# Nanobody substitutions at the interface with a Dyadobacter single-stranded DNA-binding protein

The target is a plasmid-derived single-stranded DNA-binding protein from Dyadobacter.

Target sequence, possibly a single domain: MQNLTIIGNLGDDAKQVDLKDWKPFLAFSVACTRKNKAGESLTQWYNCRTSNLALLEHLTKGKKLHISGRPDFSTFTDKDGEAKVSVNISVDRIDLI

Starting nanobody, numbered sequentially rather than by an antibody scheme: QVQLQESGGGLVQPGGSLRLSCTASESNLSNIYVGWYRQISGKERELVARIEDSDSSTDYSDSVKGRFTITRDNTKNTVYLQMNSLKRGDTAVYYCNALLWVGRNLQDIWGQGTQVTVSS

The two are predicted to dock like this:
Amino acid sequence: MQNLTIIGNLGDDAKQVDLKDWKPFLAFSVACTRKNKAGESLTQWYNCRTSNLALLEHLTKGKKLHISGRPDFSTFTDKDGEAKVSVNISVDRIDLI
Amino acid sequence: QVQLQESGGGLVQPGGSLRLSCTASESNLSNIYVGWYRQISGKERELVARIEDSDSSTDYSDSVKGRFTITRDNTKNTVYLQMNSLKRGDTAVYYCNALLWVGRNLQDIWGQGTQVTVSS
Repeated sequence: MQNLTIIGNLGDDAKQVDLKDWKPFLAFSVACTRKNKAGESLTQWYNCRTSNLALLEHLTKGKKLHISGRPDFSTFTDKDGEAKVSVNISVDRIDLI
Repeated sequence: QVQLQESGGGLVQPGGSLRLSCTASESNLSNIYVGWYRQISGKERELVARIEDSDSSTDYSDSVKGRFTITRDNTKNTVYLQMNSLKRGDTAVYYCNALLWVGRNLQDIWGQGTQVTVSS
């Protein structure tokens, strides 16, 4: 079992994803920001999804969330050719703070 | 710029078998789901088989249950469709489809399709 718990802020309003042959869900991104010793801000983004469609009206840009769920890690190449890691969460619990 | 490439299509006699492969152009992708669709000439695309990432569950259309098997090889970034006991009605273009995260964007990606023809 793997579980990841984060506290962060919604980057944009959550979107409902409706596909013909698939159960609908909400998709959103959460930012967690910290500072290093040099005072520079470091932001980690988390891609989140939840099957709880009732949250759509509440998951609005800037909301502070406490999230736990099952993590998955993927890679991609950004526009500058740099390899990046994507952290994806299938959400089990969301608390609005 | 993630691309899906199908292979394994071709001409086969009724009762024969084929295995389709779908390979993604990048590795370590986080699929929400991956599946196979087909388009029979003159009809809309229809779901054939799918795998959901969350629990690895599989589902099949009624017309292929017991004859087709979808499997995933994460080490090769490839999804397979094993098609057994093929019938003339299985003649179609078969498409691989995935819903996945690329960076912070959720993308719905389709392959170009591979022709399967069941004929004597």

All structures and effects on binding described here are computed predictions, not measurements.

## Binder position 50 and the target's D21–W22 loop

The first design is R50T/R104N. In the starting binder, R50 in CDR2 hydrogen-bonds to the backbone of target D21 and lies against W22, while R104 in CDR3 rests on target W45. Predicted affinity decreases. T50 keeps only the W22 contact, and N104 merely grazes target N47. Asparagine is probably too short to cover the W45 ring as arginine does, though neither substitution is tested alone.

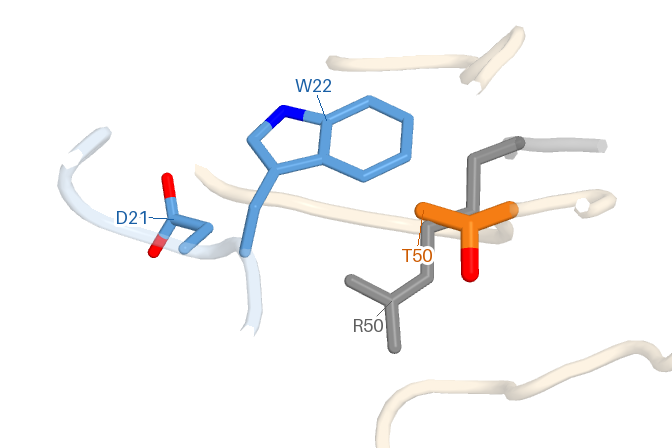
R50T beside target D21 and W22, with the old side chain gray, the new one orange and target residues blue. The close-ups each come from a single predicted structure, whose polar contacts are dashed; only those that persist from model to model count as bonds in the text.

N28L/R50F pairs another change at position 50 with one in CDR1, where N28 contacts target T75 and forms a backbone-to-backbone hydrogen bond with it. The predicted effect is negative. F50 touches only W22, L28 has no stable partner, and binder S30 loses its bonds to target D72 and N88. Giving up several hydrogen bonds with nothing in return is a plausible cause.

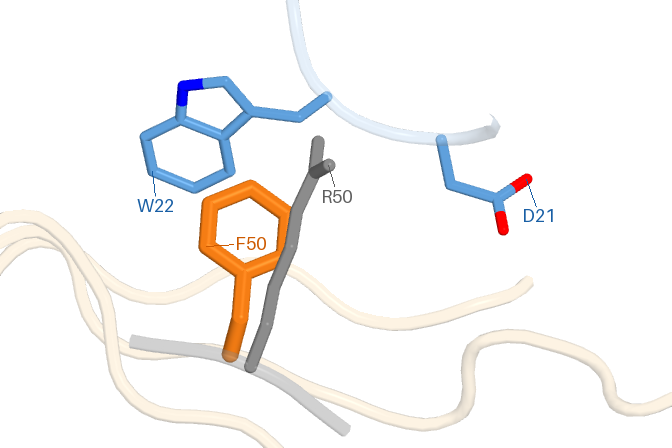
R50F with target D21 and W22.

I32D/R50L/W101G replaces R50 along with I32 in CDR1, which lies against target F25 and R49, and W101 in CDR3, which covers target N47 and N88. Predicted affinity decreases sharply, and the binder cannot be placed reliably. Removing a large ring and putting a charge near F25 could each be disruptive, but their contributions cannot be separated.

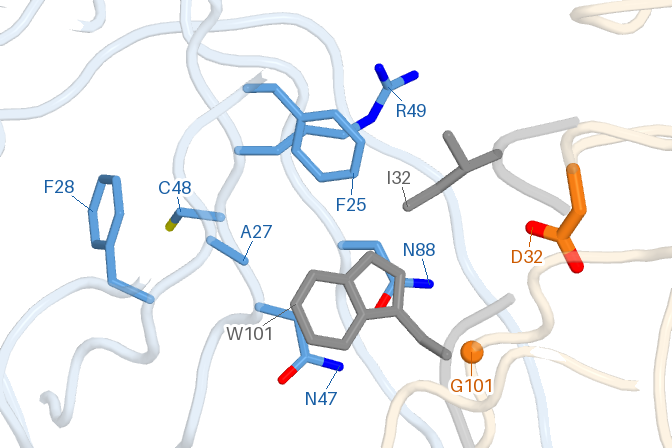
W101G and I32D, laid onto the earlier pose, near target F25, N47, R49 and N88.

I32Q/R50M alters the residue beside target F25 and R49 and the one beside the D21–W22 loop. Here the predicted effect is negative. Q32 trades its packing for a hydrogen bond to target D72, and M50 retains only W22. Binder D53 gains a salt bridge to R49 and binder N31 reaches D72, but the N28–T75, S30–N88 and L106–V17 contacts with the target disappear. This mixed exchange offers no single explanation.

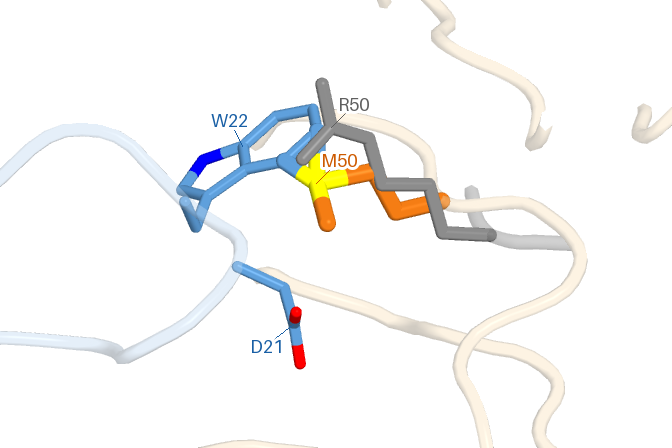
R50M with target D21 and W22.

## CDR1 and the target strand around D72 and T75

S30L/I32L is also built on the starting design, in which S30 hydrogen-bonds to target D72 and N88 and I32 touches F25 and R49. Predicted affinity is essentially unchanged, and the substitutions are not kept. L30 only brushes D72, L32 keeps R49, and binder N28 loses its bond to T75. New packing of binder Y37 against target D21 and binder V102 against F76 may offset these losses.

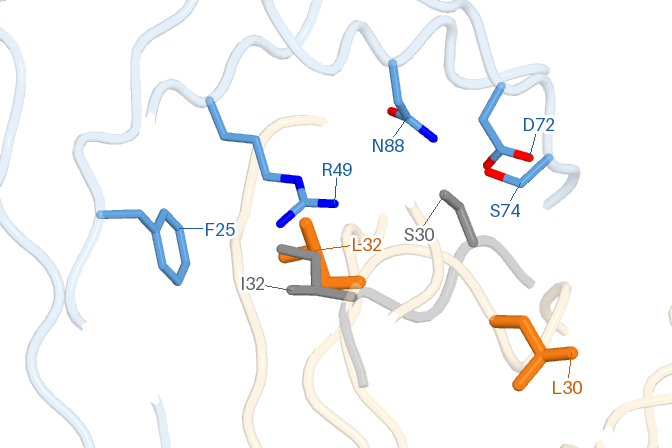
I32L and S30L among target F25, R49, D72 and N88.

E26Y/I32Y/Y33N changes three CDR1 residues: E26 at the fringe of target T75–T77, I32 against F25 and R49, and Y33 against W22. The predicted effect is positive, and this design becomes the current lead.

The pose shifts. Y26 lies against T75 and takes over the backbone bond from N28. Y32 contacts R49 and D72 and hydrogen-bonds to D72, while S30 loses its bonds and N33 stays on W22. Binder N31 gains a backbone bond to target R49, and binder D53 forms a salt bridge with the same arginine. Tyrosine plausibly suits position 32 because it offers both a ring for packing and a hydroxyl for the carboxylate, although the gain belongs to the three substitutions together.

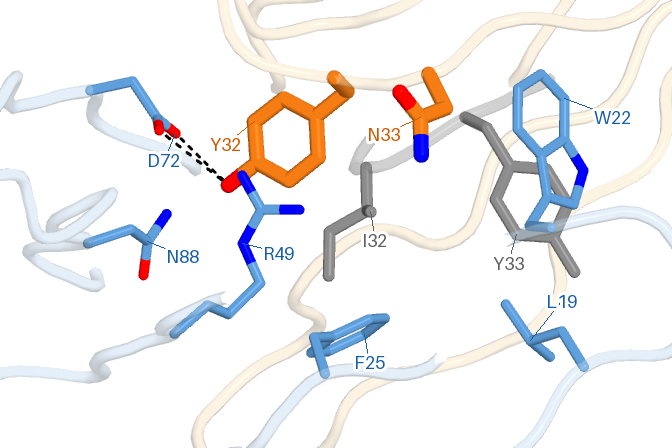
I32Y and Y33N with target W22, F25, R49, D72 and N88.

Y26R/L106A replaces the current lead's tyrosine at target T75 and the CDR3 leucine that rests on target F25. A large decrease in predicted affinity follows. R26 finds no lasting contact and A106 hardly reaches F25, although binder E52 picks up target K23. Two separate anchors weaken at once, which probably explains the size of the loss.

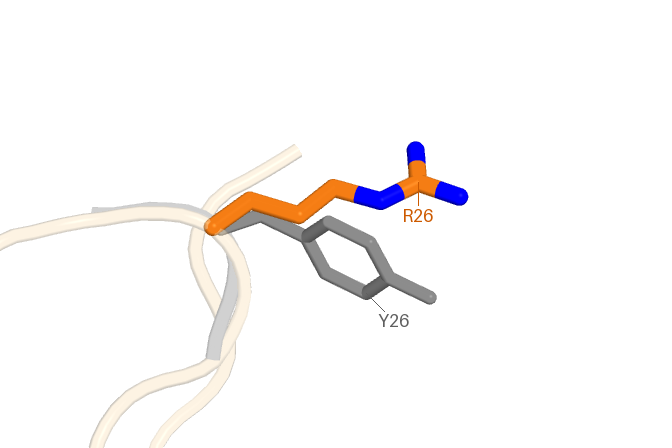
Y26R, with the old binder laid onto the new pose and no target residue near enough to draw.

## Binder contacts with target W22, F25 and T75

N33A/G35D involves two CDR1 positions facing target W22, which N33 contacts and G35 only skims. Predicted affinity decreases. Both new residues touch W22, and binder W101 gains target C48, but binder Y37 and L47 lose their packing against D21 and binder E52 leaves W22. An aspartate in place of glycine may crowd this loop or repel target D21.

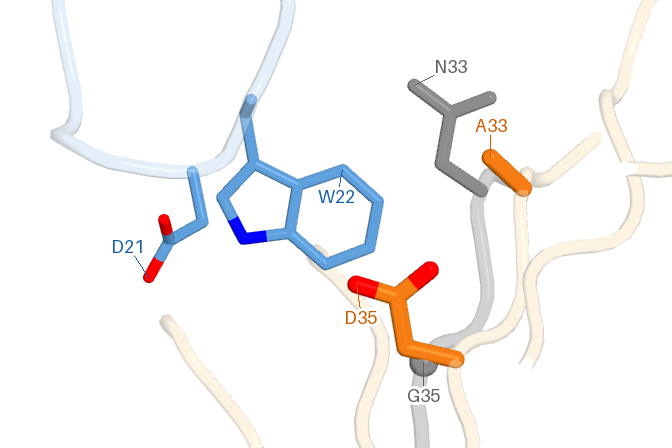
N33A and G35D with target D21 and W22.

L99E/L106D exchanges two CDR3 leucines for acids. In the current lead, L99 lies against target L19 and F25, and L106 against F25. The predicted effect is strongly negative, with no dependable binding pose. The likely reason is that carboxylates lose favorable hydration against this nonpolar patch and gain little in exchange.

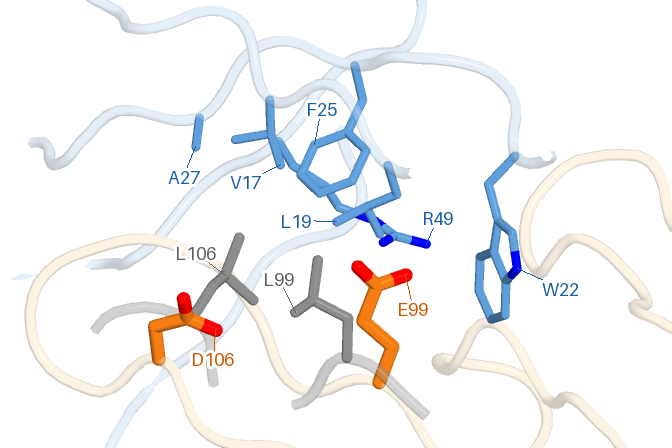
L99E and L106D near target V17, L19, W22 and F25.

Y26S/N33D changes the binder residues that contact target T75 and W22, respectively. Predicted affinity decreases. Both positions keep their contacts, including the backbone bond to T75, and binder Y32 gains a hydrogen bond to N88. However, target R49 loses both binder Y32 and the D53 salt bridge, and binder E52 leaves W22. The cost appears to arise indirectly, away from the substituted residues.

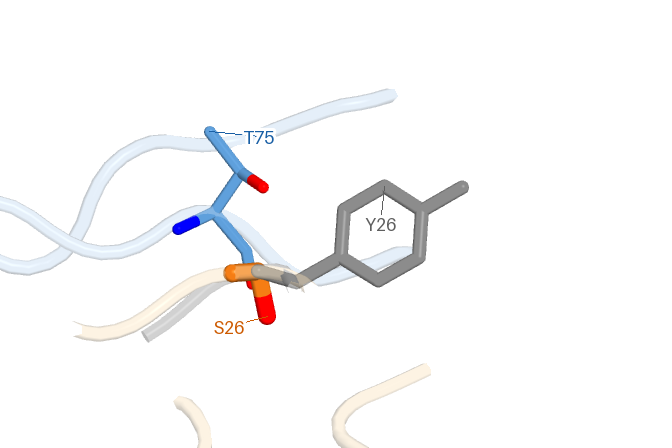
Y26S with target T75.

Y26T/G35N again replaces the tyrosine bonded to target T75, now together with the glycine at the edge of W22. The decrease in predicted affinity is large. T26 loses the backbone bond and only skims target F73–T75, while N35 stays marginal to W22. Binder Y32, L47 and R50 lose packing against R49, D21 and W22, respectively, despite new links to target K23 and R70. These scattered losses suggest that the whole binder sits less well, perhaps because position 35 has little room for a side chain.

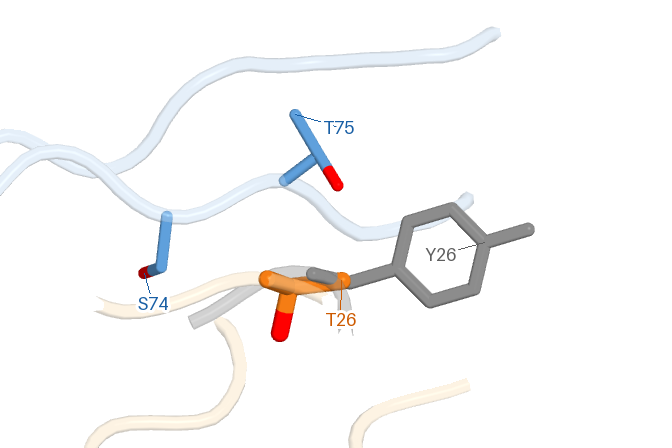
Y26T with target S74 and T75.

## CDR1, CDR2 and the region around target R49 and R70

N28S/S56D concerns two peripheral residues. N28 now only grazes target D72 and F73, and S56 in CDR2 has no consistent target contact. Predicted affinity increases, and both substitutions enter the current lead. S28 remains marginal and D56 makes no stable contact, so the contacts do not explain the gain.

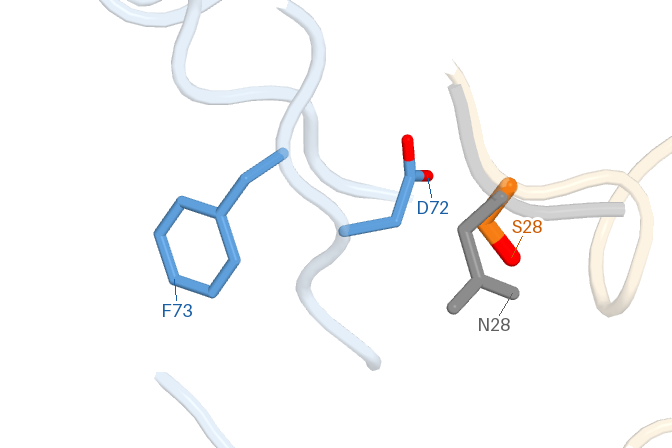
N28S with target D72 and F73.

R50P/S54P places two prolines in CDR2, replacing the arginine that engages target D21 and W22 and a serine with no regular partner. The predicted effect is positive, making this design the current lead. P50 keeps W22 without the D21 bond, and P54 lightly touches target R70. Binder D53 switches its salt bridge from R49 to R70, while binder N31 gains a hydrogen bond to the target P71 backbone and binder Y37 one to W22.

Proline restricts the backbone and may hold CDR2 in a favorable shape. The bond from R50 to D21 is evidently dispensable in this setting, so its loss alone need not explain the earlier designs at position 50.

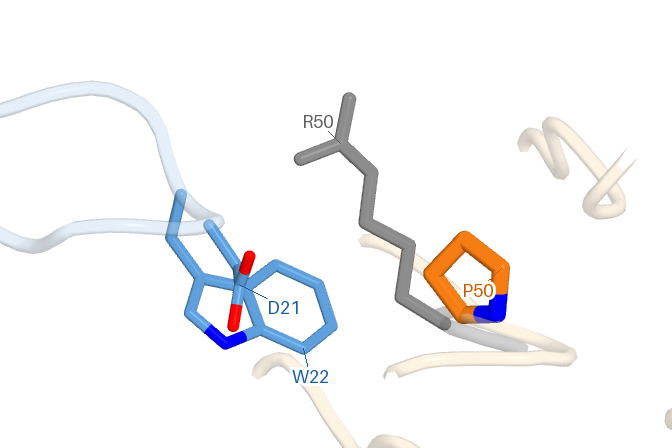
R50P with target D21 and W22.

Y26F/Y32F/L99I makes three conservative substitutions. Y26 contacts target T75, Y32 lies against R49 and hydrogen-bonds to D72, and L99 touches L19 and F25. Predicted affinity decreases. F26 keeps the backbone bond but not the packing, F32 keeps the packing but not the D72 bond, and I99 retains only L19. Binder W101 gains target C48. The missing hydroxyl at 32 and the altered branching at 99 are both plausible contributors.

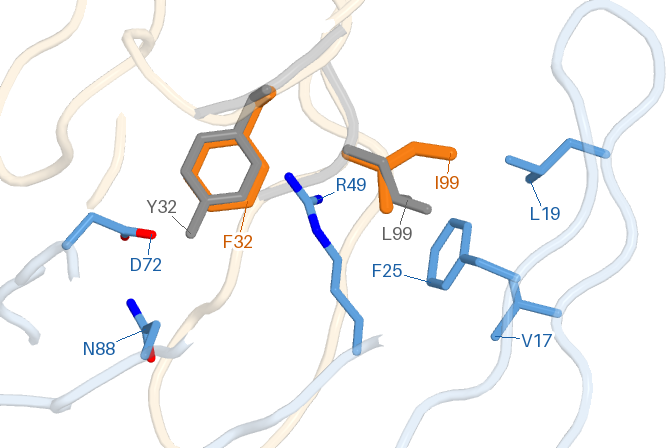
Y32F and L99I with target L19, F25, R49 and D72.

D53T/P54M replaces the CDR2 aspartate paired with target R70 and the proline just touching that arginine. The predicted effect is strongly negative. T53 makes only glancing contact with target R49 and R70, as does M54 with target S51 and R70. Neutral threonine cannot form the salt bridge, and losing proline may also loosen the loop.

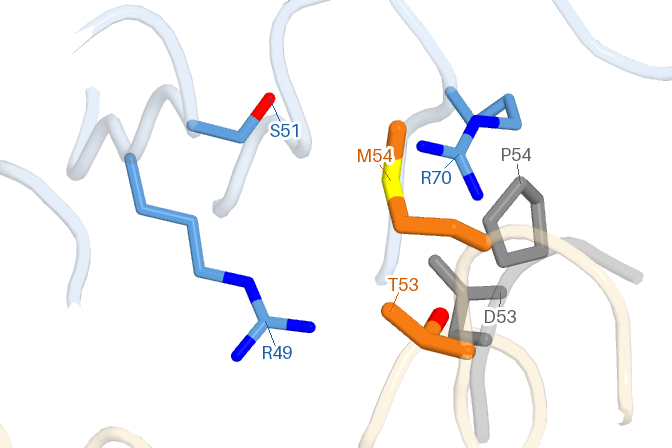
D53T and P54M with target R49, S51 and R70.

N31E/I51E/L106V spans all three CDRs. N31 hydrogen-bonds to target R49 and to the backbone of R70 and P71, I51 is marginal to W22, and L106 rests on F25. Predicted affinity decreases. E31 keeps the R49 bond and forms a salt bridge with R70, but loses the bonds to the target backbone. V106 retains F25, and E51 has no stable contact. Target W22 loses binder Y37, P50 and E52 while gaining N97 and L99. Position 51 usually faces a nanobody's core, so a charge there may distort CDR2 and outweigh the new salt bridge.

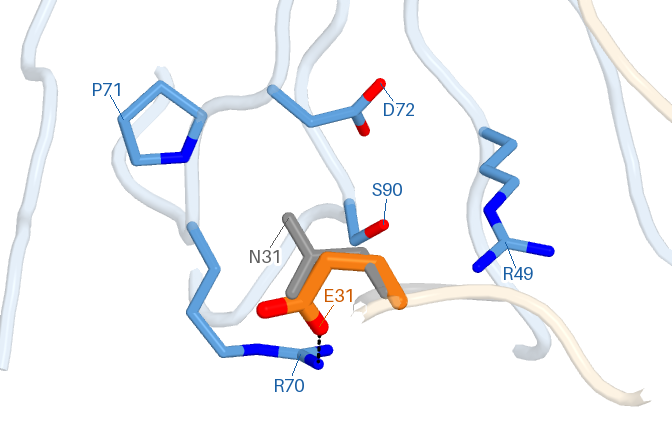
N31E with target R49, R70, P71 and D72.

## The assembled interface

The best design carries E26Y/N28S/I32Y/Y33N/R50P/S54P/S56D. Its predicted affinity is far higher than that of the starting nanobody, and its interface is modelled with confidence.

Final sequence: QVQLQESGGGLVQPGGSLRLSCTASYSSLSNYNVGWYRQISGKERELVAPIEDPDDSTDYSDSVKGRFTITRDNTKNTVYLQMNSLKRGDTAVYYCNALLWVGRNLQDIWGQGTQVTVSS

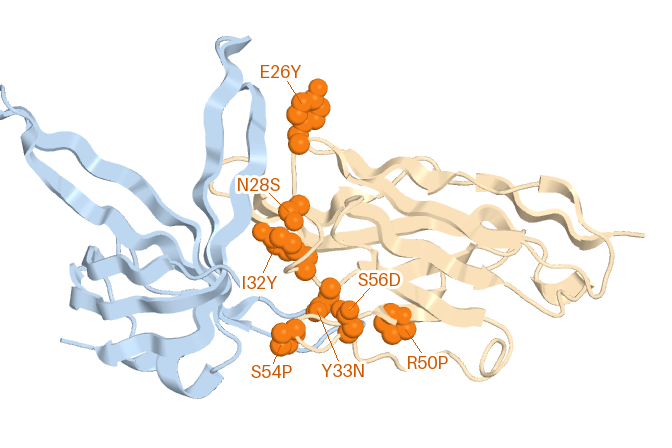
The final complex, with the target pale blue, the binder pale orange and side chains that differ from the start as orange spheres.

Because every design combines substitutions, the preferences at single positions remain inferences. In CDR1, the predictions favor tyrosine at 26, lying against target T75 with a backbone bond, and tyrosine at 32, combining packing against R49 with a hydrogen bond to D72. Binder N31 supplies bonds to the target backbone at R70 and P71. In CDR2, they favor an acid at 53 for target R70, with prolines at 50 and 54.

The target's D21–W22 loop is held by binder N33, Y37, L47, P50 and E52, with glycine preferred at 35. In CDR3, the predictions favor leucines at 99 and 106 for the target's L19/F25 patch, a large aromatic at 101 over N47 and N88, and a long side chain at 104 against W45. The backbone of binder G103 bonds to target N47 and S86.

The predictions disfavor acids facing the nonpolar patch, added bulk at 35, charge at 51, and trimming the side chains that carry these contacts. An extra salt bridge does not by itself raise predicted affinity when the surrounding contacts are disturbed.